# An antibody Fv against D,D-heptose 1,7-bisphosphate phosphatase

Our target was D,D-heptose 1,7-bisphosphate phosphatase from Burkholderiaceae: MEHEQRLIILSRDGVINEDRGVIATPDDWVALPDSLKAIARLNRAHFRVVVATNQPGIMQGKLNVFDLNAIHKKMHEEVEAAGGYIEAVFFCPHTPDAGCSCRKPSPTMLQEIADRFEVPLNEVIYVGDTINDMNAAQRAGCQPFLVLTGQGNMTYAKGDVPDAAHVRVNLAAVVKELVGVV

The starting Fv, numbered sequentially along each chain, was: VH: EVQLVQSGAEVKKPGESLKISCKGSGYTFTDYLIGWVRQMPGKGLEWMGDIHAFTSGTTYSEKFKVQVTISADKSISTAYLQWSSLKASDTAMYYCAREMDYDDEVVIPAFAYWGQGTLVTVSS VL: DIVMTQTPLSLSVTPGQPASISCRSSQSLTTSSGTALLHWYLQKPGQSPQLLIYKLSERESGVPDRFSGSGSGTDFTLKISRVEAEDVGVYYCSQGLRNLPTFGQGTKVEIK

The predicted pose of the binder on its target:
């Protein structure tokens, strides 16, 4: 029964939406081409779609939780308009030097998501655009996909990406590999 | 043109197993979701569940989740609906249906193509 | 999960006259973009269901323009401007929110 639906975890910025520095308001959040339809295609192919995102701007005072909720309301509405849905959003509000347990490259968010959804970590797909994403996936034992949108070209060029990472041009290309057509 | 051809009518006894089929042609079978719909005699339509042929992922209506198994064999472009132990209350017409052609902007979860139906009669 | 309720359950119509079928959902089907994942099917006597209207108001290929769909929120309507003999059958509304479709109980349309 659980093996009949798969779990995919997406980073937010640079994967679903443009990475334009700090996303502090809904107007700053702009979906990447084809990313919303790709999420809808995942849903039709019986993937459960969850988001895991680092949001250090909260601890930095560049936005608050009300601002984040407004951004995510726009994201959910635009995904819904494309025929898809995101089942849950997990975020870490801390800066790198805060000493928290949740911030990627820590595997903690990926582990908590997999536990909540009752899916073995080695069956979980994680899509990200940064080295922190790739390291979080490797440490969790997820299947890593690196997209070249957002910071992905820079991440790839630096050469520290795990050998197991699948590299694709964008989220739609990842989804085409997983479900056949977008 | 898209066609869905179902296996023929079945007459079974309670407790027997059954597997009925739906063969798709005129399209790339692995690109689209196939659903199963029950219609009891004189009653309306009930969605039972569906399968995505590329991923083999399935979703079931809660009503049917433990009663049937949906599967597919992509090498022969065929979806299946299966009972391990039939009951008299399983007497019904069963349709397979394929989702609409993909749209460039939005996914629309509607069934545009339907099989001819398989009548299953379960009686002692 | 989402209950779809149709009224009337049966309708007798004089040929050439209009017909209207109502469908109510237990929760809103309207997206933020103003569309709705509400569909209408016709099952003619002895036949498989066929898609008539999808996404609230879009006619499937080959469906005559005498069929129109409208509505918002939880209240939806299928109209047939001039009923013809070939329109006899059972009409079902359906929703596909979150890929868990449900059907209304059906409205039987007959010719007087």
């Amino acid at each position: 029964m659980e093996h009949e639906q798969r779990l995919i975890i997406l980073s937010r910025d640079g994967v679903i939406n443009e990475d334009r520095g700090v996303i502090a308001t809904p107007d700053d959040w702009v979906a990447l081409p084809d990313s919303l339809k790709a999420i809808a295609r995942l849903n039709r192919a019986h993937f459960r779609v969850v988001v895991a995102t680092n949001q250090p701007g909260i601890m930095q005072g560049k936005l608050n939780v009300f601002d984040l909720n407004a951004i995510h309301k726009k994201m959910h509405e635009e995904v819904e308009a494309a025929g898809g849905y995101i089942e849950a959003v997990f975020f870490c509000p801390h800066t790198p030097d805060a000493g928290c347990s949740c911030r990627k490259p820590s595997p903690t968010m990926l582990q908590e998501i997999a536990d909540r959804f009752e899916v073995p970590l080695n069956e979980v797909i994680y899509v990200g655009d940064t080295i922190n994403d790739m390291n979080a996936a490797q440490r969790a034992g997820c299947q890593p996909f690196l997209v070249l949108t957002g910071q992905g070209n820079m991440t790839y060029a630096k050469g520290d990406v795990p050998d197991a990472a699948h590299v694709r041009v964008n989220l739609a290309a990842v989804v085409k590999e997983l479900v056949g057509v977008v | 043109e898209v066609q869905l051809v179902q296996s023929g009518a079945e007459v079974k006894k309670p407790g027997e197993s059954l597997k009925i089929s739906c063969k798709g042609s005129g399209y790339t079978f692995t690109d689209y979701l196939i659903g199963w719909v029950r219609q009891m005699p004189g009653k309306g339509l009930e969605w039972m569940g569906d399968i995505h042929a590329f991923t083999s992922g399935t979703t079931y209506s809660e009503k049917f989740k433990v009663q049937v198994t949906i599967s597919a064999d992509k090498s022969i472009s065929t979806a299946y609906l299966q009972w391990s132990s039939l009951k008299a209350s399983d007497t019904a017409m069963y349709y397979c249906a394929r989702e609409m052609d993909y749209d460039d902007e939005v996914v629309i979860p509607a069934f545009a193509y339907w099989g001819q139906g398989t009548l299953v009669t379960v009686s002692s | 999960d989402i209950v779809m309720t149709q009224t009337p359950l049966s309708l007798s119509v004089t040929p050439g006259q209009p017909a209207s079928i109502s469908c109510r959902s237990s929760q809103s089907l309207t997206t933020s973009s103003g569309t709705a994942l509400l569909h209408w099917y016709l099952q003619k006597p002895g036949q498989s269901p066929q898609l008539l209207i999808y996404k609230l108001s879009e006619r499937e290929s080959g469906v005559p323009d005498r069929f129109s769909g409208s509505g918002s929120g939880t209240d939806f309507t299928l109209k047939i401007s001039r009923v013809e003999a070939e329109d006899v059958g059972v009409y079902y509304c359906s929703q596909g929110l979150r890929n868990l479709p449900t059907f209304g109980q059906g409205t039987k349309v007959e010719i007087k």

Every structure and binding effect here was predicted by a model, not measured in a laboratory.

## Around the target's Arg44

The first mutant was heavy L33K + P109K. Leu33 had rested against the target's Arg44, which Pro109 only grazed. The pair came out far behind in the prediction, with no reliable placement on the target. Two lysines beside an arginine plausibly caused repulsion.

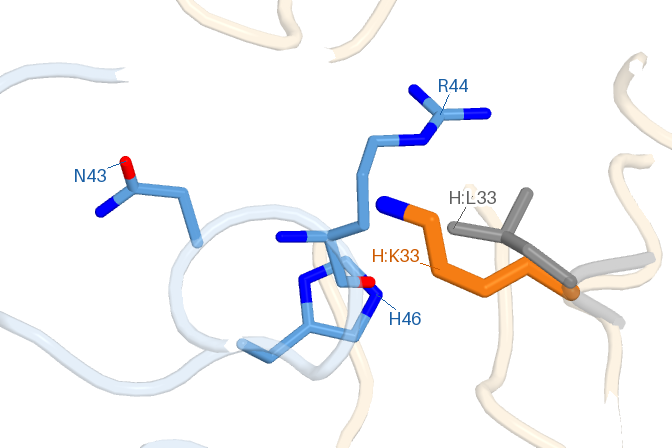
Heavy L33K is overlaid on the parent's pose near target Asn43, Arg44 and His46, with the old side chain gray, the new orange and the target blue. The close-ups each come from a single predicted structure, whose polar contacts are dashed; the text counts only contacts that most of the models share.

Heavy V107I changed a valine that lay against target Ala40, Arg41 and Arg44 and shared a backbone hydrogen bond with Ala82. The modelled interaction got weaker. Isoleucine kept those contacts and reached target Lys37, but heavy Asp31 and Tyr102 slid from target Val181 to Val182. Perhaps the extra bulk nudged the loops.

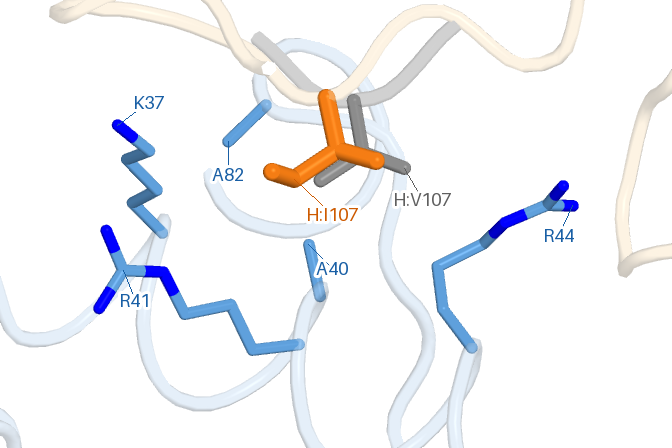
Heavy V107I is shown among target Lys37, Ala40, Arg41, Arg44 and Ala82.

Heavy V107I + light L37F repeated that change alongside one at a leucine with no consistent target contact. This mutant came out about level with the parent sequence in the prediction. Phe37 met the target's Gly83, and its longer reach apparently offset the isoleucine's cost.

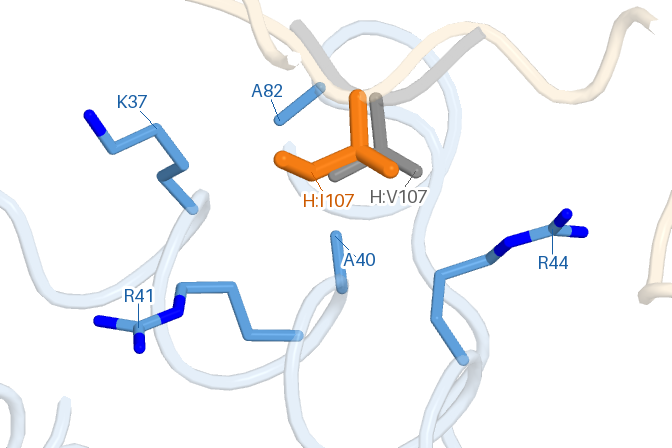
Heavy V107I appears in the double mutant with target Lys37, Ala40, Arg41, Arg44 and Ala82.

## Heavy CDR-H2 and CDR-H3

In heavy H52I + T58L, the histidine had pressed on target Ala45 and Val179, while the threonine brushed Glu4, Gln5 and His46. The mutant was far less likely to bind, by the model, and no convincing complex emerged. Losing the histidine ring may have mattered, but the changes were not separated.

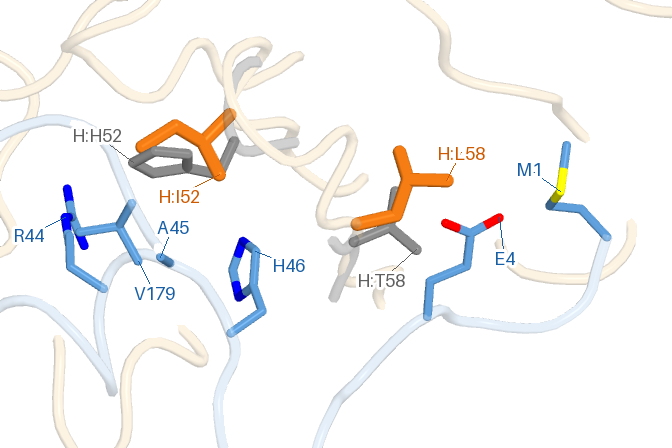
Heavy H52I + T58L is shown near target Glu4, Ala45, His46 and Val179.

Next came heavy Y102E + light G96S. Tyr102 had leaned on target Arg41 and Val181, and Gly96 had no regular partner. This was expected to be a weaker binder. Glu102 formed salt bridges with target Lys37 and Arg41, heavy Val107 lost its contact with that arginine, and Ser96 gained nothing. Either change could have been responsible, so new salt bridges were no guarantee of progress.

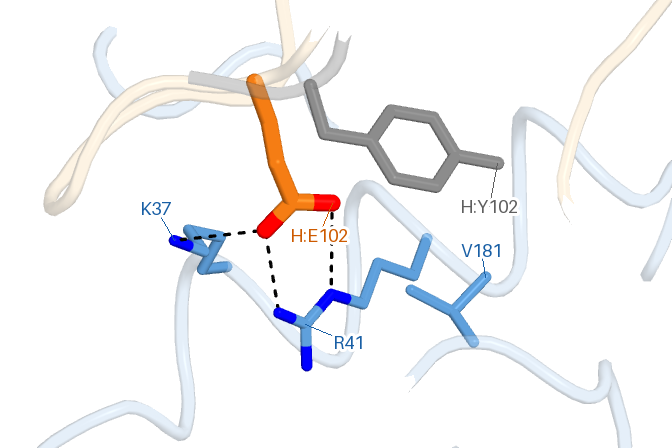
Heavy Y102E is shown with target Lys37, Arg41 and Val181.

Heavy T55I replaced a threonine that hydrogen-bonded to the target's Ala45 backbone and touched Val179. The modelled interaction got much weaker. Isoleucine lost both contacts and met target Phe47 instead. Both side chains are branched, but only threonine carries a hydroxyl, which probably anchored the loop.

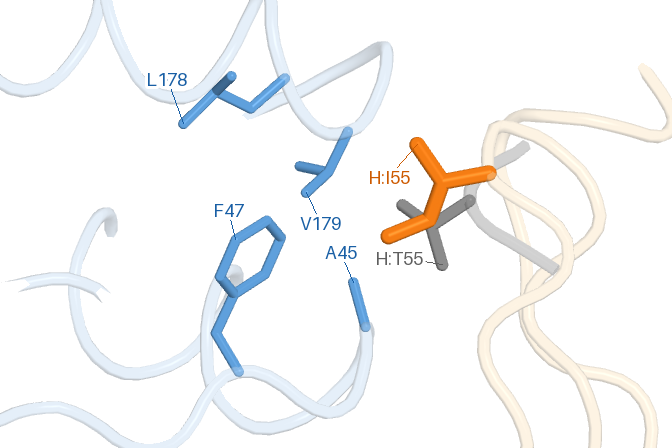
Heavy T55I is shown among target Ala45, Phe47, Leu178 and Val179.

Heavy E99P + D104E altered Glu99, which formed a salt bridge with target Arg44, and Asp104, whose backbone hydrogen-bonded to target Lys37. The prediction put it far behind, without a dependable binding mode. Proline removed a charge and restricted the backbone, making it the likelier culprit.

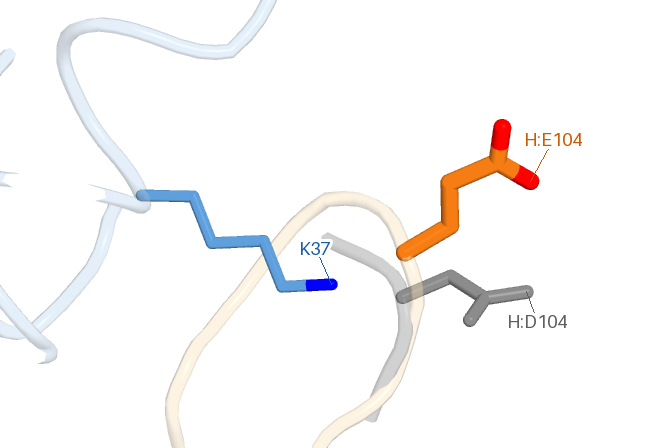
Heavy D104E is shown beside target Lys37.

What about heavy D104Q, on its own at that same Lys37 contact? Predicted binding was essentially unchanged. Glutamine kept the hydrogen bond, presumably because a backbone contact did not require aspartate's charge.

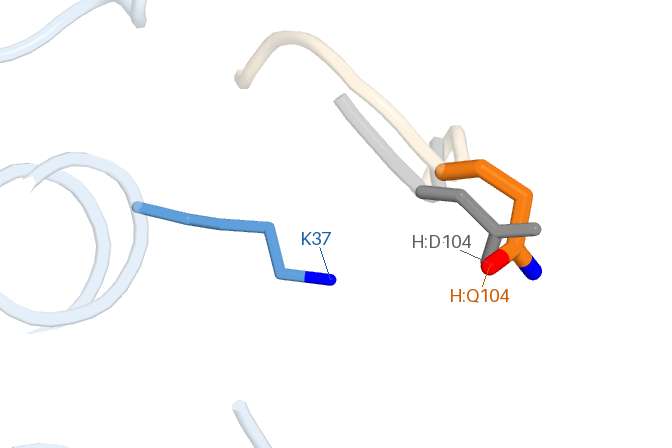
Heavy D104Q is shown beside target Lys37.

## Along the target's Glu77 to Tyr85

In heavy V106E + light T31V, Val106 had sat against target Ala82, and Thr31 had skimmed target Glu80. The mutant was less likely to bind, by the model. Glu106 still touched the alanine, and Val31 settled against the glutamate. Placing a charge against a nonpolar side chain may have been costly, though neither change was tried alone.

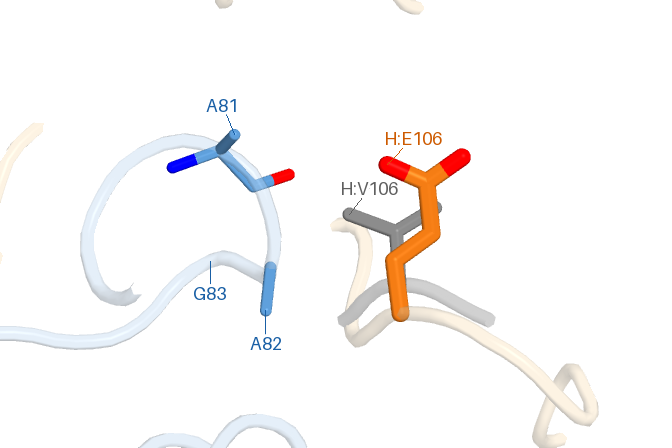
Heavy V106E is shown with target Ala81, Ala82 and Gly83.

Light S32N + N99Y replaced two hydrogen-bonding residues: Ser32 had bonded to the target's Glu77 backbone, and Asn99 to its Arg44. A far weaker binder was expected, and the model could not place it with confidence. Tyrosine may have been too large for the asparagine's spot, or the serine's bond may have been missed.

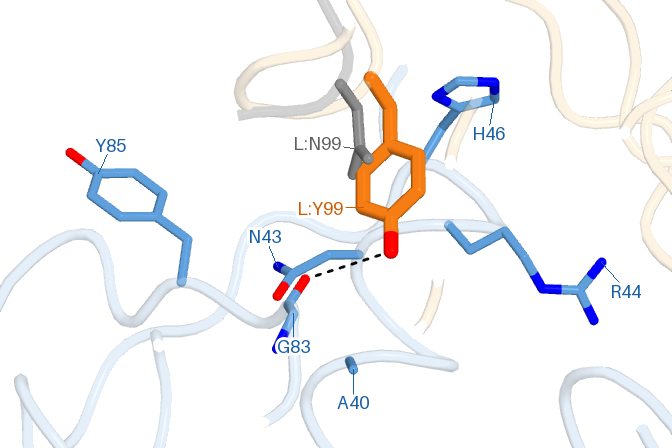
Light N99Y is shown near target Asn43, Arg44, His46 and Tyr85.

## Near the target's N-terminus and Lys37

Heavy G57L put a side chain where glycine had made only glancing contact with target Glu4, Ala45 and His46. It came out ahead in the prediction and became the parent sequence. Leucine nestled against target Glu4, Arg6, His46 and Phe47, probably filling space that glycine had left empty.

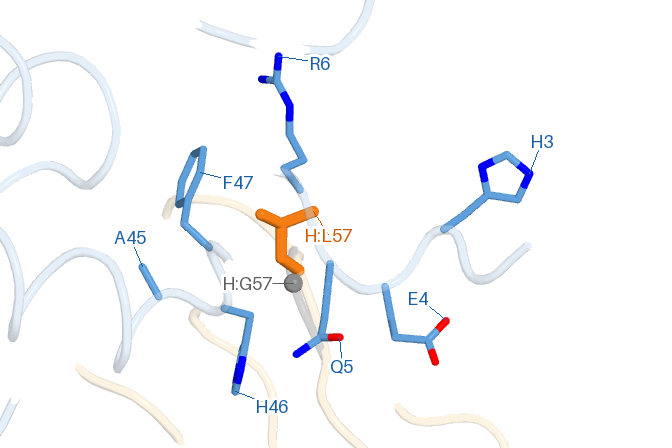
Heavy G57L is shown among target Glu4, Arg6, His46 and Phe47.

Heavy E105D shortened a glutamate that scarcely reached target Lys37 and Ala82. The modelled interaction stayed about the same, and the change was not kept. Asp105 grazed only the alanine, suggesting that this position contributed little directly.

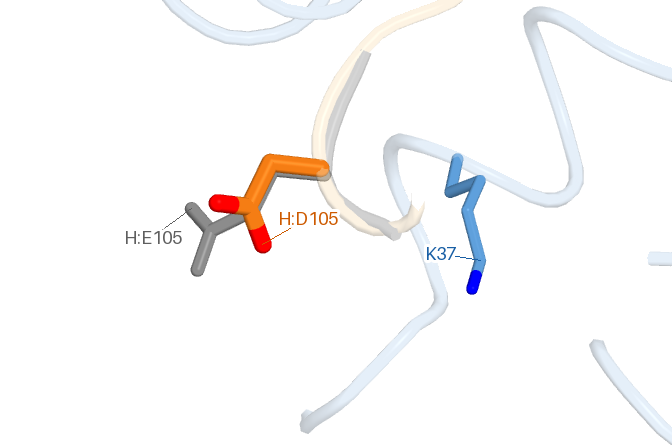
Heavy E105D is shown near target Lys37.

Heavy Y102E + light L37F revisited the tyrosine on target Arg41 and Val181, and the leucine without a stable contact. The modelled interaction got stronger, and both changes joined the parent sequence. Glu102 again bridged to target Lys37 and Arg41 and also touched Val182, while Phe37 met target Gly83. This time heavy Val107 kept its contact with the arginine. Phe37 had already seemed helpful alongside heavy V107I, so the glutamate's own share remained uncertain.

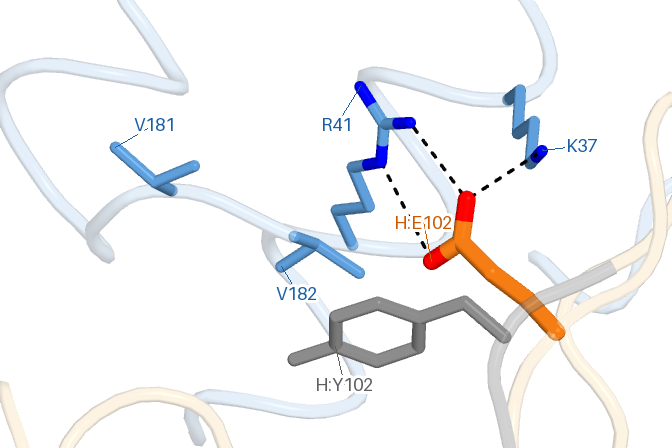
Heavy Y102E is shown with target Lys37, Arg41, Val181 and Val182.

## The target's His46 and C-terminus

Heavy D50H changed an aspartate that hydrogen-bonded to target His46. The model made this mutant less likely to bind. His50 lay against that histidine and made a hydrogen bond involving backbone, while light Asn99 shifted from the target's Arg44 side chain to its backbone. The larger ring may have disturbed this polar network.

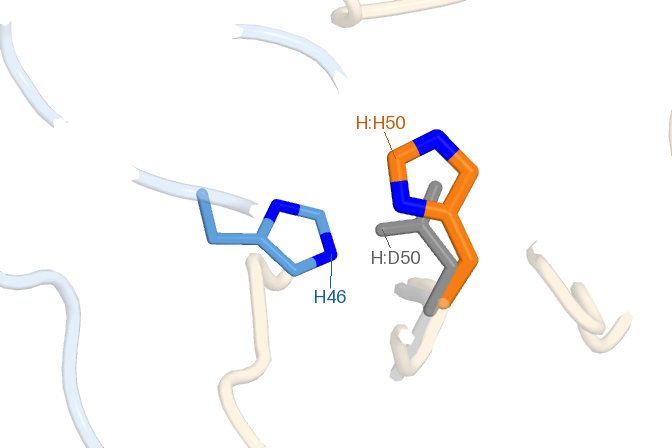
Heavy D50H is shown beside target His46.

Heavy H52M + T55I changed two residues that both contacted target Ala45 and Val179. It fell far behind in the prediction. Methionine preserved the histidine's contacts, but Ile55 again gave up the hydrogen bond and moved to target Phe47. Heavy Thr58 also lost a backbone bond to target Glu4. Given its earlier effect alone, T55I was probably enough to explain this.

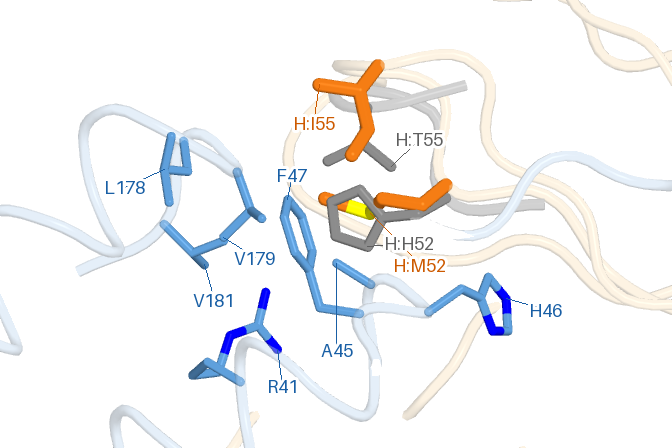
Heavy H52M + T55I is shown with target Ala45, Phe47 and Val179.

In heavy D31I + F54P, Asp31 had only brushed target Val181 and Val182, whereas Phe54 covered target Leu178, Val179 and Gly180. The modelled interaction weakened. Ile31 remained peripheral, Pro54 hardly reached the target's Val179, and heavy Thr55 and Thr58 lost their hydrogen bonds. Proline likely both removed a broad hydrophobic contact and reshaped the loop.

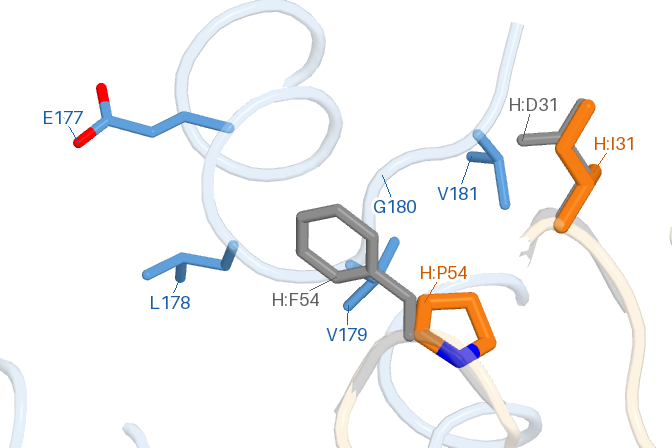
Heavy D31I + F54P is shown along target Glu177 to Val181.

## CDR-H3 and CDR-L3

Heavy V106M + light L97R changed the valine on target Ala82 and a leucine with no lasting target contact. This was expected to be a stronger binder, and both changes were kept. Met106 stayed on the alanine, while Arg97 formed a salt bridge with target Glu80, which light Phe37 now touched too. The charge pair offered a plausible reason, though methionine may have contributed.

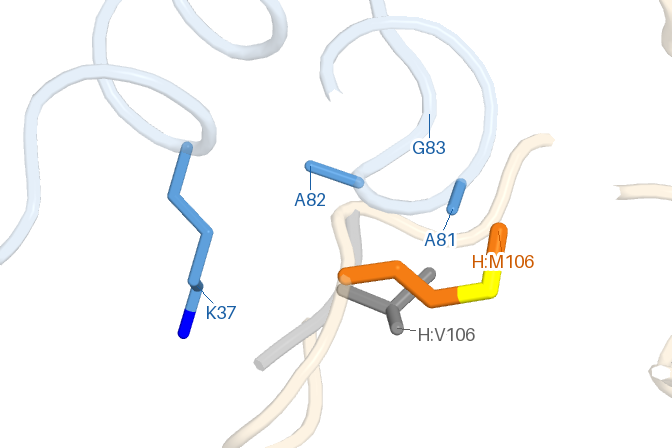
Heavy V106M is shown with target Lys37, Ala81, Ala82 and Gly83.

## The whole interface

The best design carried heavy G57L + Y102E + V106M and light L37F + L97R, and came out far ahead of the start in the prediction, with a confidently modelled interface: VH: EVQLVQSGAEVKKPGESLKISCKGSGYTFTDYLIGWVRQMPGKGLEWMGDIHAFTSLTTYSEKFKVQVTISADKSISTAYLQWSSLKASDTAMYYCAREMDEDDEMVIPAFAYWGQGTLVTVSS VL: DIVMTQTPLSLSVTPGQPASISCRSSQSLTTSSGTAFLHWYLQKPGQSPQLLIYKLSERESGVPDRFSGSGSGTDFTLKISRVEAEDVGVYYCSQGRRNLPTFGQGTKVEIK

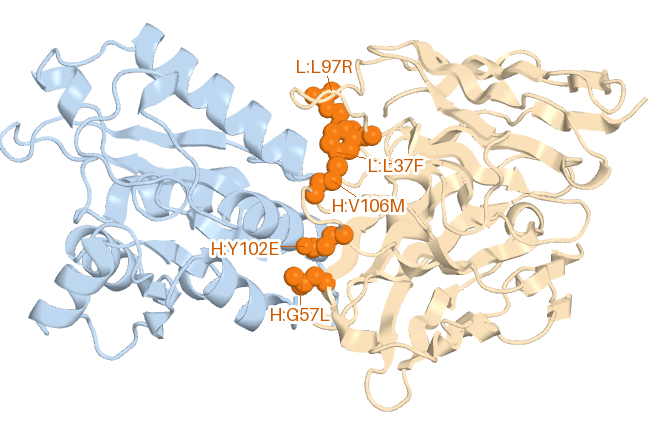
The final complex shows the target in pale blue and the binder in pale orange, with changed side chains as orange spheres.

So what did the predictions favor? At the centre, they favored keeping a polar network: heavy Glu99 and light Asn99 on target Arg44, heavy Asp50 and Thr59 on target His46, and especially heavy Thr55 on the target's Ala45 backbone. Around it lay close packing from heavy Leu33, His52, Phe54 and Val107.

They also favored hydrophobic side chains that reached unused surface, most clearly heavy Leu57 near target Phe47, and probably light Phe37 on target Gly83. Complementary charges, heavy Glu102 facing target Lys37 and Arg41 and light Arg97 facing target Glu80, were supported only in combination with other changes, as was nonpolar heavy Met106 on target Ala82.

They argued against extra bulk at heavy 50 and 107 and against losing the hydroxyl at heavy 55. Less directly, the paired changes warned against lysines beside target Arg44, an acid against target Ala82, a large ring at light 99, and proline at heavy 54 or 99.